Designing a nanobody against a Mollicutes thioredoxin

A tryptophan sits on a loop of this Mollicutes thioredoxin, just ahead of the cysteine pair that thioredoxins use to exchange disulfides. Its broad ring is part of the site our binder, a nanobody, is modelled against.

The target: MAEMIKVSTKAEFDKLISEGKTFVDFNATWCGPCKMQMPLVHMLSQKTEGVKFIDLDVDLVPEVAQQYQIMSIPTLMLFEEGKELKKNVGFMDPTKLDNFIK

The starting nanobody: QVQLVETGGGLVQAGGSLRLSCVASGGSASIYYLGWFRQAPGKERDFVAGINFREDKTYYQDSVKGRFTISRDNAKNTVYLQMNSLKPEDTAVYYCKAGVKPANPDEMARLVWGRGTLVTVSS

A model of the two together, with the target as the first chain:
Amino acid sequence: MAEMIKVSTKAEFDKLISEGKTFVDFNATWCGPCKMQMPLVHMLSQKTEGVKFIDLDVDLVPEVAQQYQIMSIPTLMLFEEGKELKKNVGFMDPTKLDNFIK
Amino acid sequence: QVQLVETGGGLVQAGGSLRLSCVASGGSASIYYLGWFRQAPGKERDFVAGINFREDKTYYQDSVKGRFTISRDNAKNTVYLQMNSLKPEDTAVYYCKAGVKPANPDEMARLVWGRGTLVTVSS
């Protein structure tokens, strides 16, 4: 079972995405659509094996958000072996989430 | 679109005080959140203080608690950072950042940064 990993540094983030498959939820605590998205991402993480799930707070780690040019939240990204595979800007319902991670 | 302008930076001796202002202008968007961040020479940009407009809740980095106070003007276009008991390690460019609800679409919040104001604290 995957659990959400809350990162606090760019170095920690870079290490996590460098190997295997990684799902990233760019969010902030004050963001309403992000609060709607998070439970769905948690449910996805509970049923998905072989994928690391990162909770990236754009206020706690602004340098990562800037590096990936995150200008709106939530933004959901999928990485494999350190490379971006997919990116979605805005809320994804459960059907879109299931398709996104495949 | 929302634009943010920081003012109030300058040179101050250790132990002194400054008040920074972040003035928001433009657009029909509503601000959910405004935060102050700082970037010291050669370092990453770091969170300082924030205010959530919907919950009236404030947040502080531990190293500034008790010394810095974030507040907003009732006119809703200006957020202040009162910085007391300043130390040389507070020297940085200070930026404000807003989380903004765009008129369309409703499924996200947009992030907007100001251009920064320099604070130098001399010993």

Every structure and outcome here is computed, and none has been measured. Numbering runs sequentially along each chain, with no antibody scheme, so that tryptophan is the target's Trp30. Each trial makes one or more swaps in the nanobody and is compared with the working design, the best so far.

Where does a variant with Y32F and K97Y stand against the starting design? Far behind in predicted binding, with no reliable placement on the target. The binder's Tyr32, in CDR1, lay against the target's Trp30, while Lys97, in CDR3, formed a salt bridge with the target's Asp59 and a hydrogen bond to its Val58 backbone. Tyrosine cannot supply that positive charge, a plausible cause, though the swaps are not tested separately.

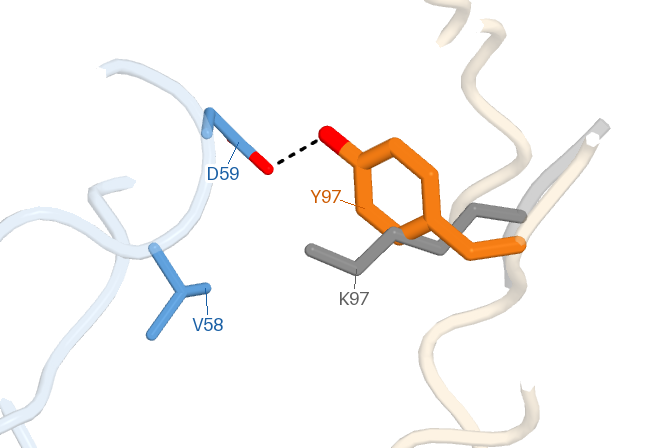
K97Y beside Val58 and Asp59, with the old side chain gray, the new one orange and target residues blue. Each close-up shows one of several predicted models, with close polar atoms joined by dashes; the text follows the consensus of the predictions, so the two can differ.

True or false: G99A strengthens binding. False; predicted binding gets much weaker. The binder's Gly99, in CDR3, only grazes the target's Trp30. Alanine presses against the ring, but the binder's Leu111 loses contact with the target's Val58. Perhaps the loop needs glycine's flexibility, or has no room for a methyl group.

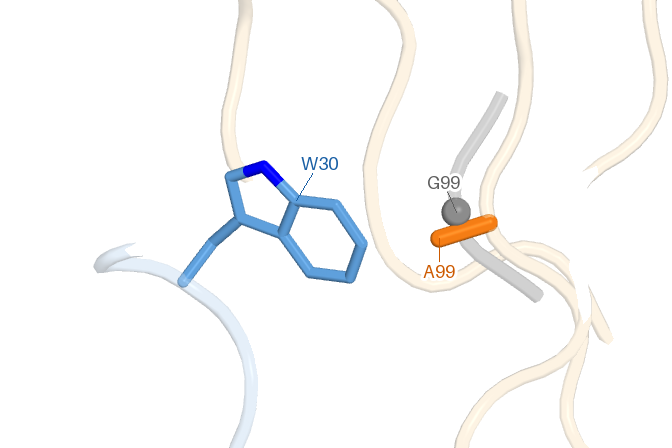
G99A next to the target's Trp30.

Up, down or flat: binding after A109N? Sharply down, by prediction, and the variant finds no dependable pose. The binder's Ala109, in CDR3, touched the target's Trp30 and made a backbone-to-backbone hydrogen bond with its Ile73. Asparagine's amide may be too polar for these greasy surroundings.

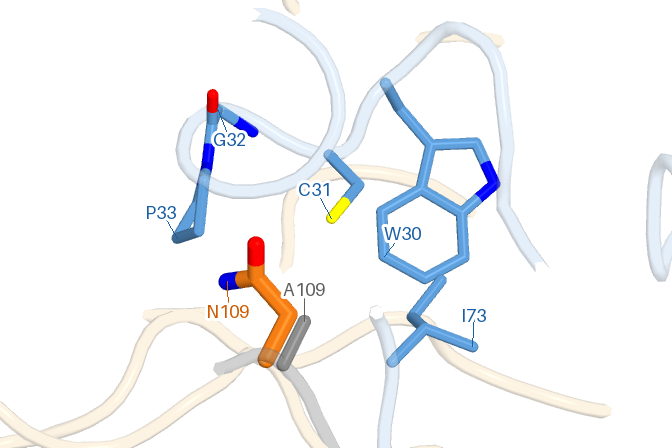
A109N among the target's Trp30, Cys31, Pro33 and Ile73.

What would you expect A109K to do? Probably weaken binding greatly, the prediction says, again without a trustworthy pose. Lysine brings a long, charged side chain to the spot where alanine met the target's Trp30 and Ile73, and burying that charge is likely to be costly.

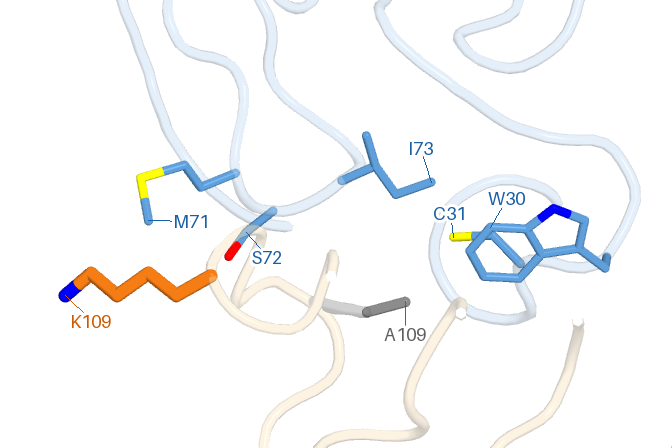
A109K laid onto the earlier design's pose, near the target's Trp30, Cys31 and Ile73.

How does the combination of Y33H, N52Y and G99E compare with the working design? It is predicted to fall far behind, and its position on the target is uncertain. The binder's Tyr33, in CDR1, spanned the target's Trp30 and Asp59, while Asn52, in CDR2, and Gly99 brushed Trp30. Losing the glycine is suspect after G99A, but any of these swaps could contribute.

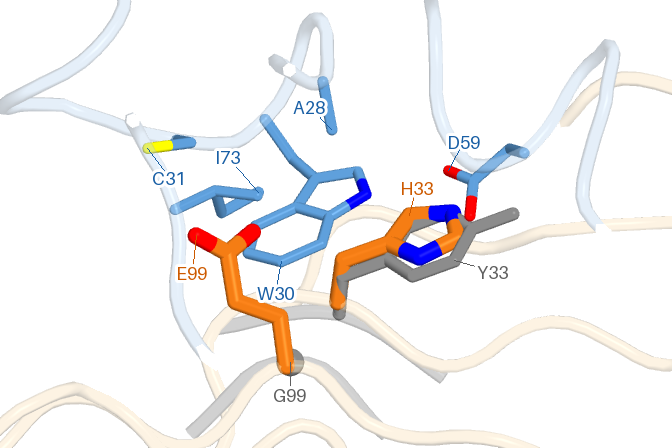
Y33H and G99E laid onto the earlier design's pose, around the target's Trp30 and Asp59.

True or false: A109V tightens binding. True, predicted binding improves, and this becomes the working design. Valine keeps alanine's Trp30 contact and backbone bond to Ile73, and also reaches the target's Cys31 and Pro33. The binder's Tyr32 slips off Trp30 and its Leu111 off Val58, but filling this nonpolar spot seems to outweigh those losses. Since asparagine and lysine are also larger than alanine, the kind of bulk appears to matter.

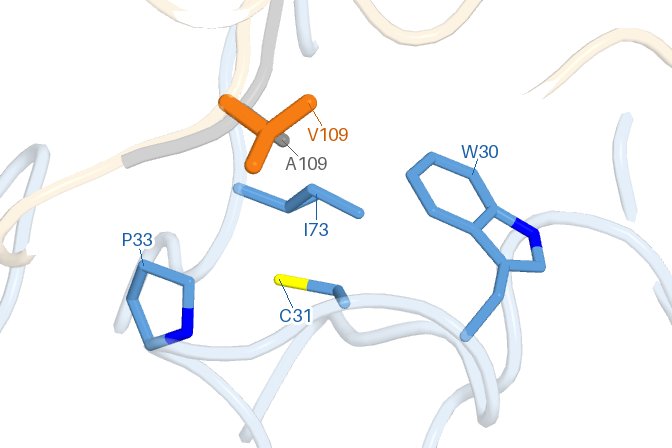
A109V against the target's Trp30, Cys31, Pro33 and Ile73.

Does binding go up, down or stay flat after N52E, E107D and V109I? Up, as modelled, and all three swaps are carried forward. The binder's Glu52 rests against the target's Trp30, which asparagine only skimmed. In CDR3, Asp107 preserves the backbone hydrogen bond to the target's Phe91, and Ile109 has the same partners as valine. The binder's framework residue Trp113 loses touch with the target's Pro62. Fuller coverage of Trp30 may help, but no single swap can take the credit.

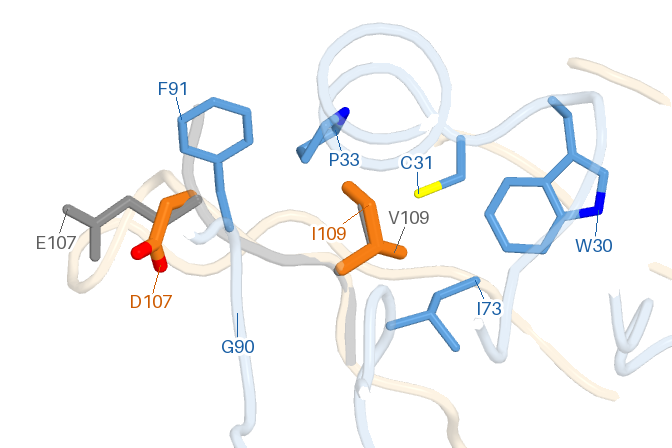
V109I and E107D with the target's Trp30, Cys31, Pro33, Ile73 and Phe91.

What, if anything, should Y32I with R110V do to binding? Probably strengthen it, according to the prediction, and this pair joins the working design. The binder's Tyr32 had no lasting contact by this stage, whereas isoleucine settles against the target's Trp30. Val110, in CDR3, stays at the fringe of the target's Met71 and Ser72, as arginine did. The regained nonpolar contact is an appealing explanation, although removing the arginine could matter too.

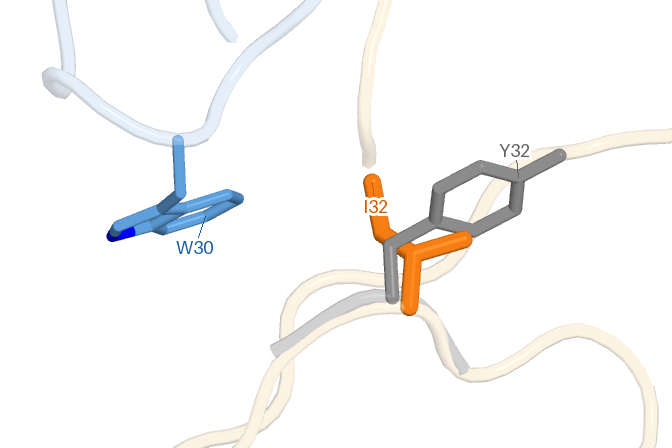
Y32I beside the target's Trp30.

Where does V110F stand relative to the working design? About level in predicted binding, so valine stays. Phenylalanine leans on the target's Ser72, where valine made only glancing contact with Met71 and Ser72. A small polar residue probably offers an aromatic ring little to gain.

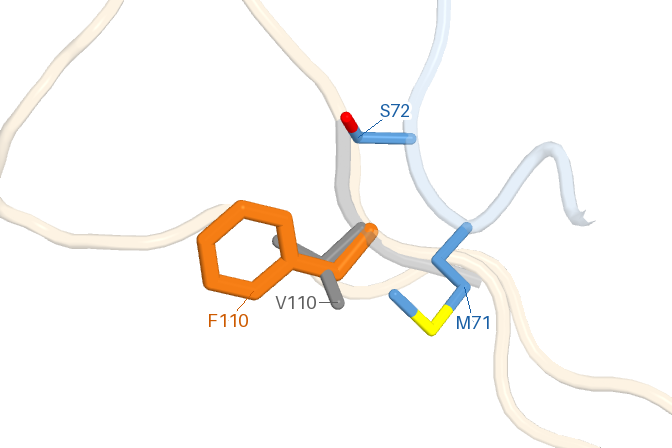
V110F near the target's Met71 and Ser72.

True or false: A103E, P105N and I109V together strengthen binding. False; predicted binding is essentially unchanged, and the swaps are set aside. The binder's CDR3 positions 103 and 105 make no persistent target contact before or after. Val109 meets the target's Trp30, Cys31, Pro33 and Ile73 just as isoleucine does, which suggests that either branched side chain serves.

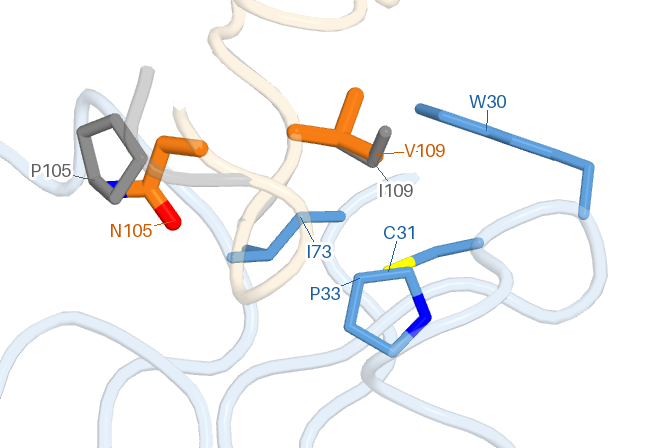
I109V and P105N, with the target's Trp30, Cys31, Pro33 and Ile73.

Up, down or flat after M108L and L111W? Far down in the prediction, with no credible pose. In CDR3, the binder's Met108 lay across the target's Ser72, Val89 and Gly90. Leu111 nestled among the target's Trp30, Met71 and Ile73, its backbone hydrogen-bonded to that of Met71. Tryptophan may be too large there, or branched leucine may fit less well than flexible methionine at 108.

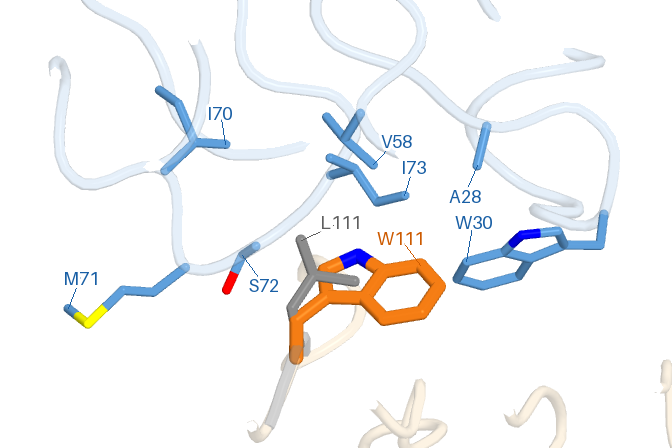
L111W laid onto the earlier design's pose, among the target's Trp30, Val58, Met71 and Ile73.

What would you expect from G99F, D107S and L111S? Much weaker predicted binding, and the complex cannot be placed with confidence. The binder's Asp107 had both touched and backbone-bonded to the target's Phe91. Phenylalanine adds a ring near the target's Trp30 where even alanine fared poorly, and serine strips away Leu111's nonpolar bulk. Their separate effects cannot be told apart here.

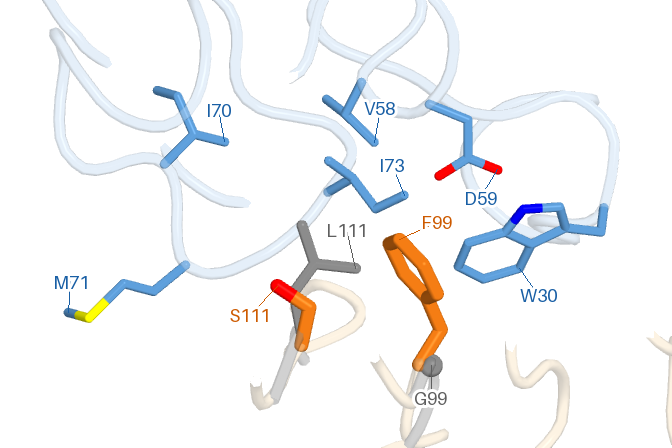
L111S and G99F laid onto the earlier design's pose, near the target's Trp30, Met71 and Ile73.

Is the E55D variant ahead of, behind or level with the working design? Level, as computed, so the binder keeps Glu55. Neither acid at this CDR2 position stays in contact with the target, so shortening the side chain presumably changes little.

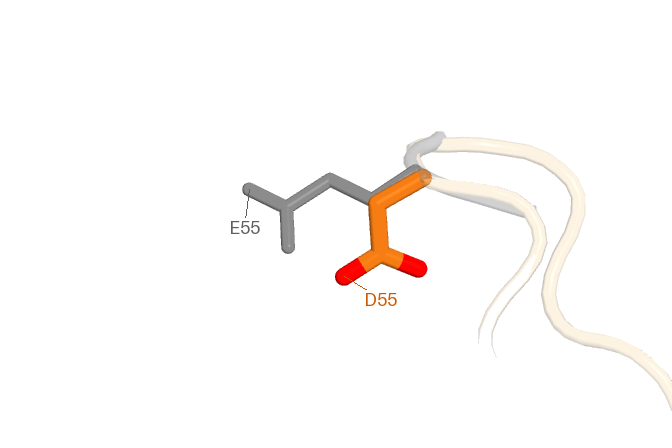
E55D, with no target residue close enough to be drawn.

True or false: K97W with L111I improves binding. False; predicted binding falls steeply, and no convincing pose emerges. Tryptophan cannot reproduce the salt bridge from the binder's Lys97 to the target's Asp59. Isoleucine branches closer to the backbone than leucine and may sit awkwardly by the target's Met71 and Ile73. Both aromatic replacements for Lys97 fare badly, but each comes with another swap.

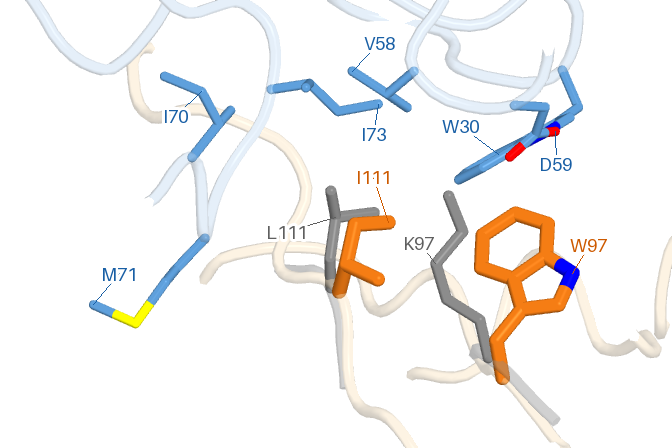
L111I and K97W laid onto the earlier design's pose, near the target's Val58, Asp59, Met71 and Ile73.

Which way does binding move after L111S alone? Down a long way in the model, leaving the pose unresolved. Serine could in principle keep the backbone bond to the target's Met71, but it cannot fill the space between Trp30, Met71 and Ile73. That points to the binder's leucine side chain as an anchor, and this swap could by itself account for the earlier result with G99F and D107S.

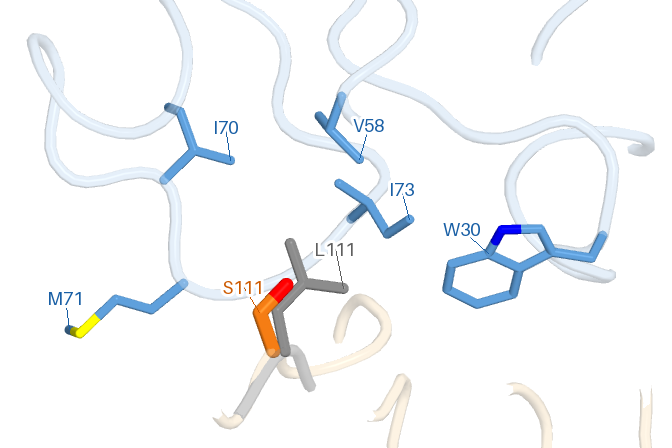
L111S laid onto the earlier design's pose, facing the target's Trp30, Met71 and Ile73.

What are M108G and I109H likely to do to binding? Weaken it greatly, by prediction. Glycine only skims the target's Ser72, Ile73, Pro74 and Gly90, giving up methionine's fuller contact with Ser72, Val89 and Gly90. Histidine retains isoleucine's partners and adds a hydrogen bond involving backbone to Ser72. Elsewhere, the binder's Tyr33 loses a hydrogen bond to the target's Asp59, and its Asp107 loses the backbone bond to Phe91. The new bond apparently cannot make up for all this, though the blame cannot be divided between the swaps.

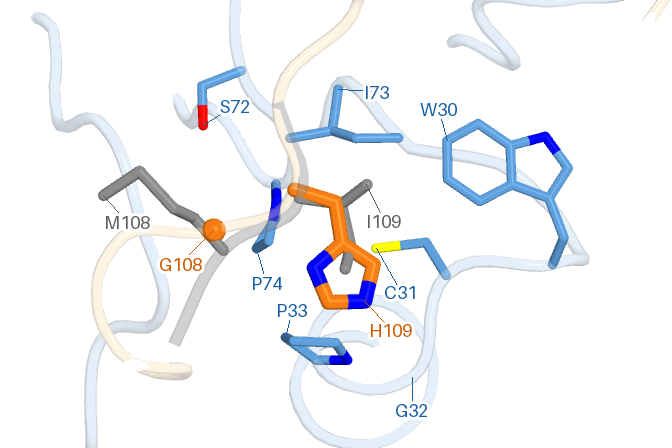
I109H and M108G by the target's Trp30, Cys31, Pro33, Ser72 and Ile73.

The best design overall carries Y32I, N52E, E107D, A109I and R110V. It is predicted to bind far better than the start, and its interface is modelled with confidence.

Its sequence: QVQLVETGGGLVQAGGSLRLSCVASGGSASIIYLGWFRQAPGKERDFVAGIEFREDKTYYQDSVKGRFTISRDNAKNTVYLQMNSLKPEDTAVYYCKAGVKPANPDDMIVLVWGRGTLVTVSS

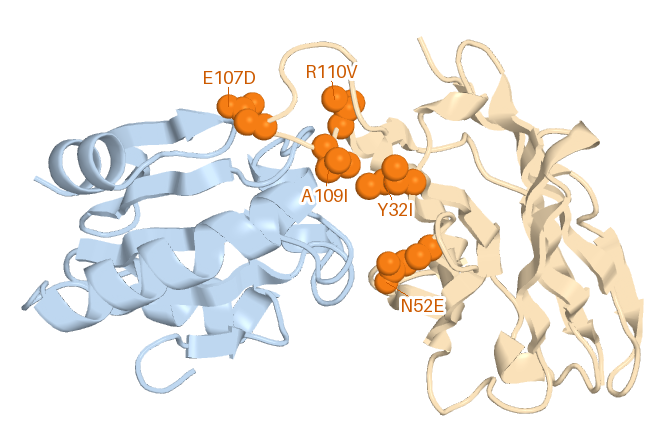
The whole final complex, with the target pale blue, the binder pale orange and side chains that differ from the start as orange spheres.

For this target, the predictions favor a binder that surrounds Trp30, here with Ile32, Tyr33, Glu52, Ile109 and Leu111, and lays CDR3 along the target's backbone, bonding from binder positions 107, 109 and 111 to Phe91, Ile73 and Met71. The clearest side-chain preferences are valine or isoleucine at 109, leucine at 111 and glycine at 99.

With less certainty, they favor keeping the binder's Met108 across the target's Ser72, Val89 and Gly90, and its Lys97 and Tyr33 as partners for the target's Asp59. The framework's Phe37 and Phe47 also border that acid, while the like-charge pairing of the binder's Glu44 with the target's Glu63 goes untested. Binder positions 55, 103, 105 and 110 look tolerant of the swaps tried. What the predictions discourage is a polar or charged side chain at 109, a small polar one at 111, and added bulk at 99.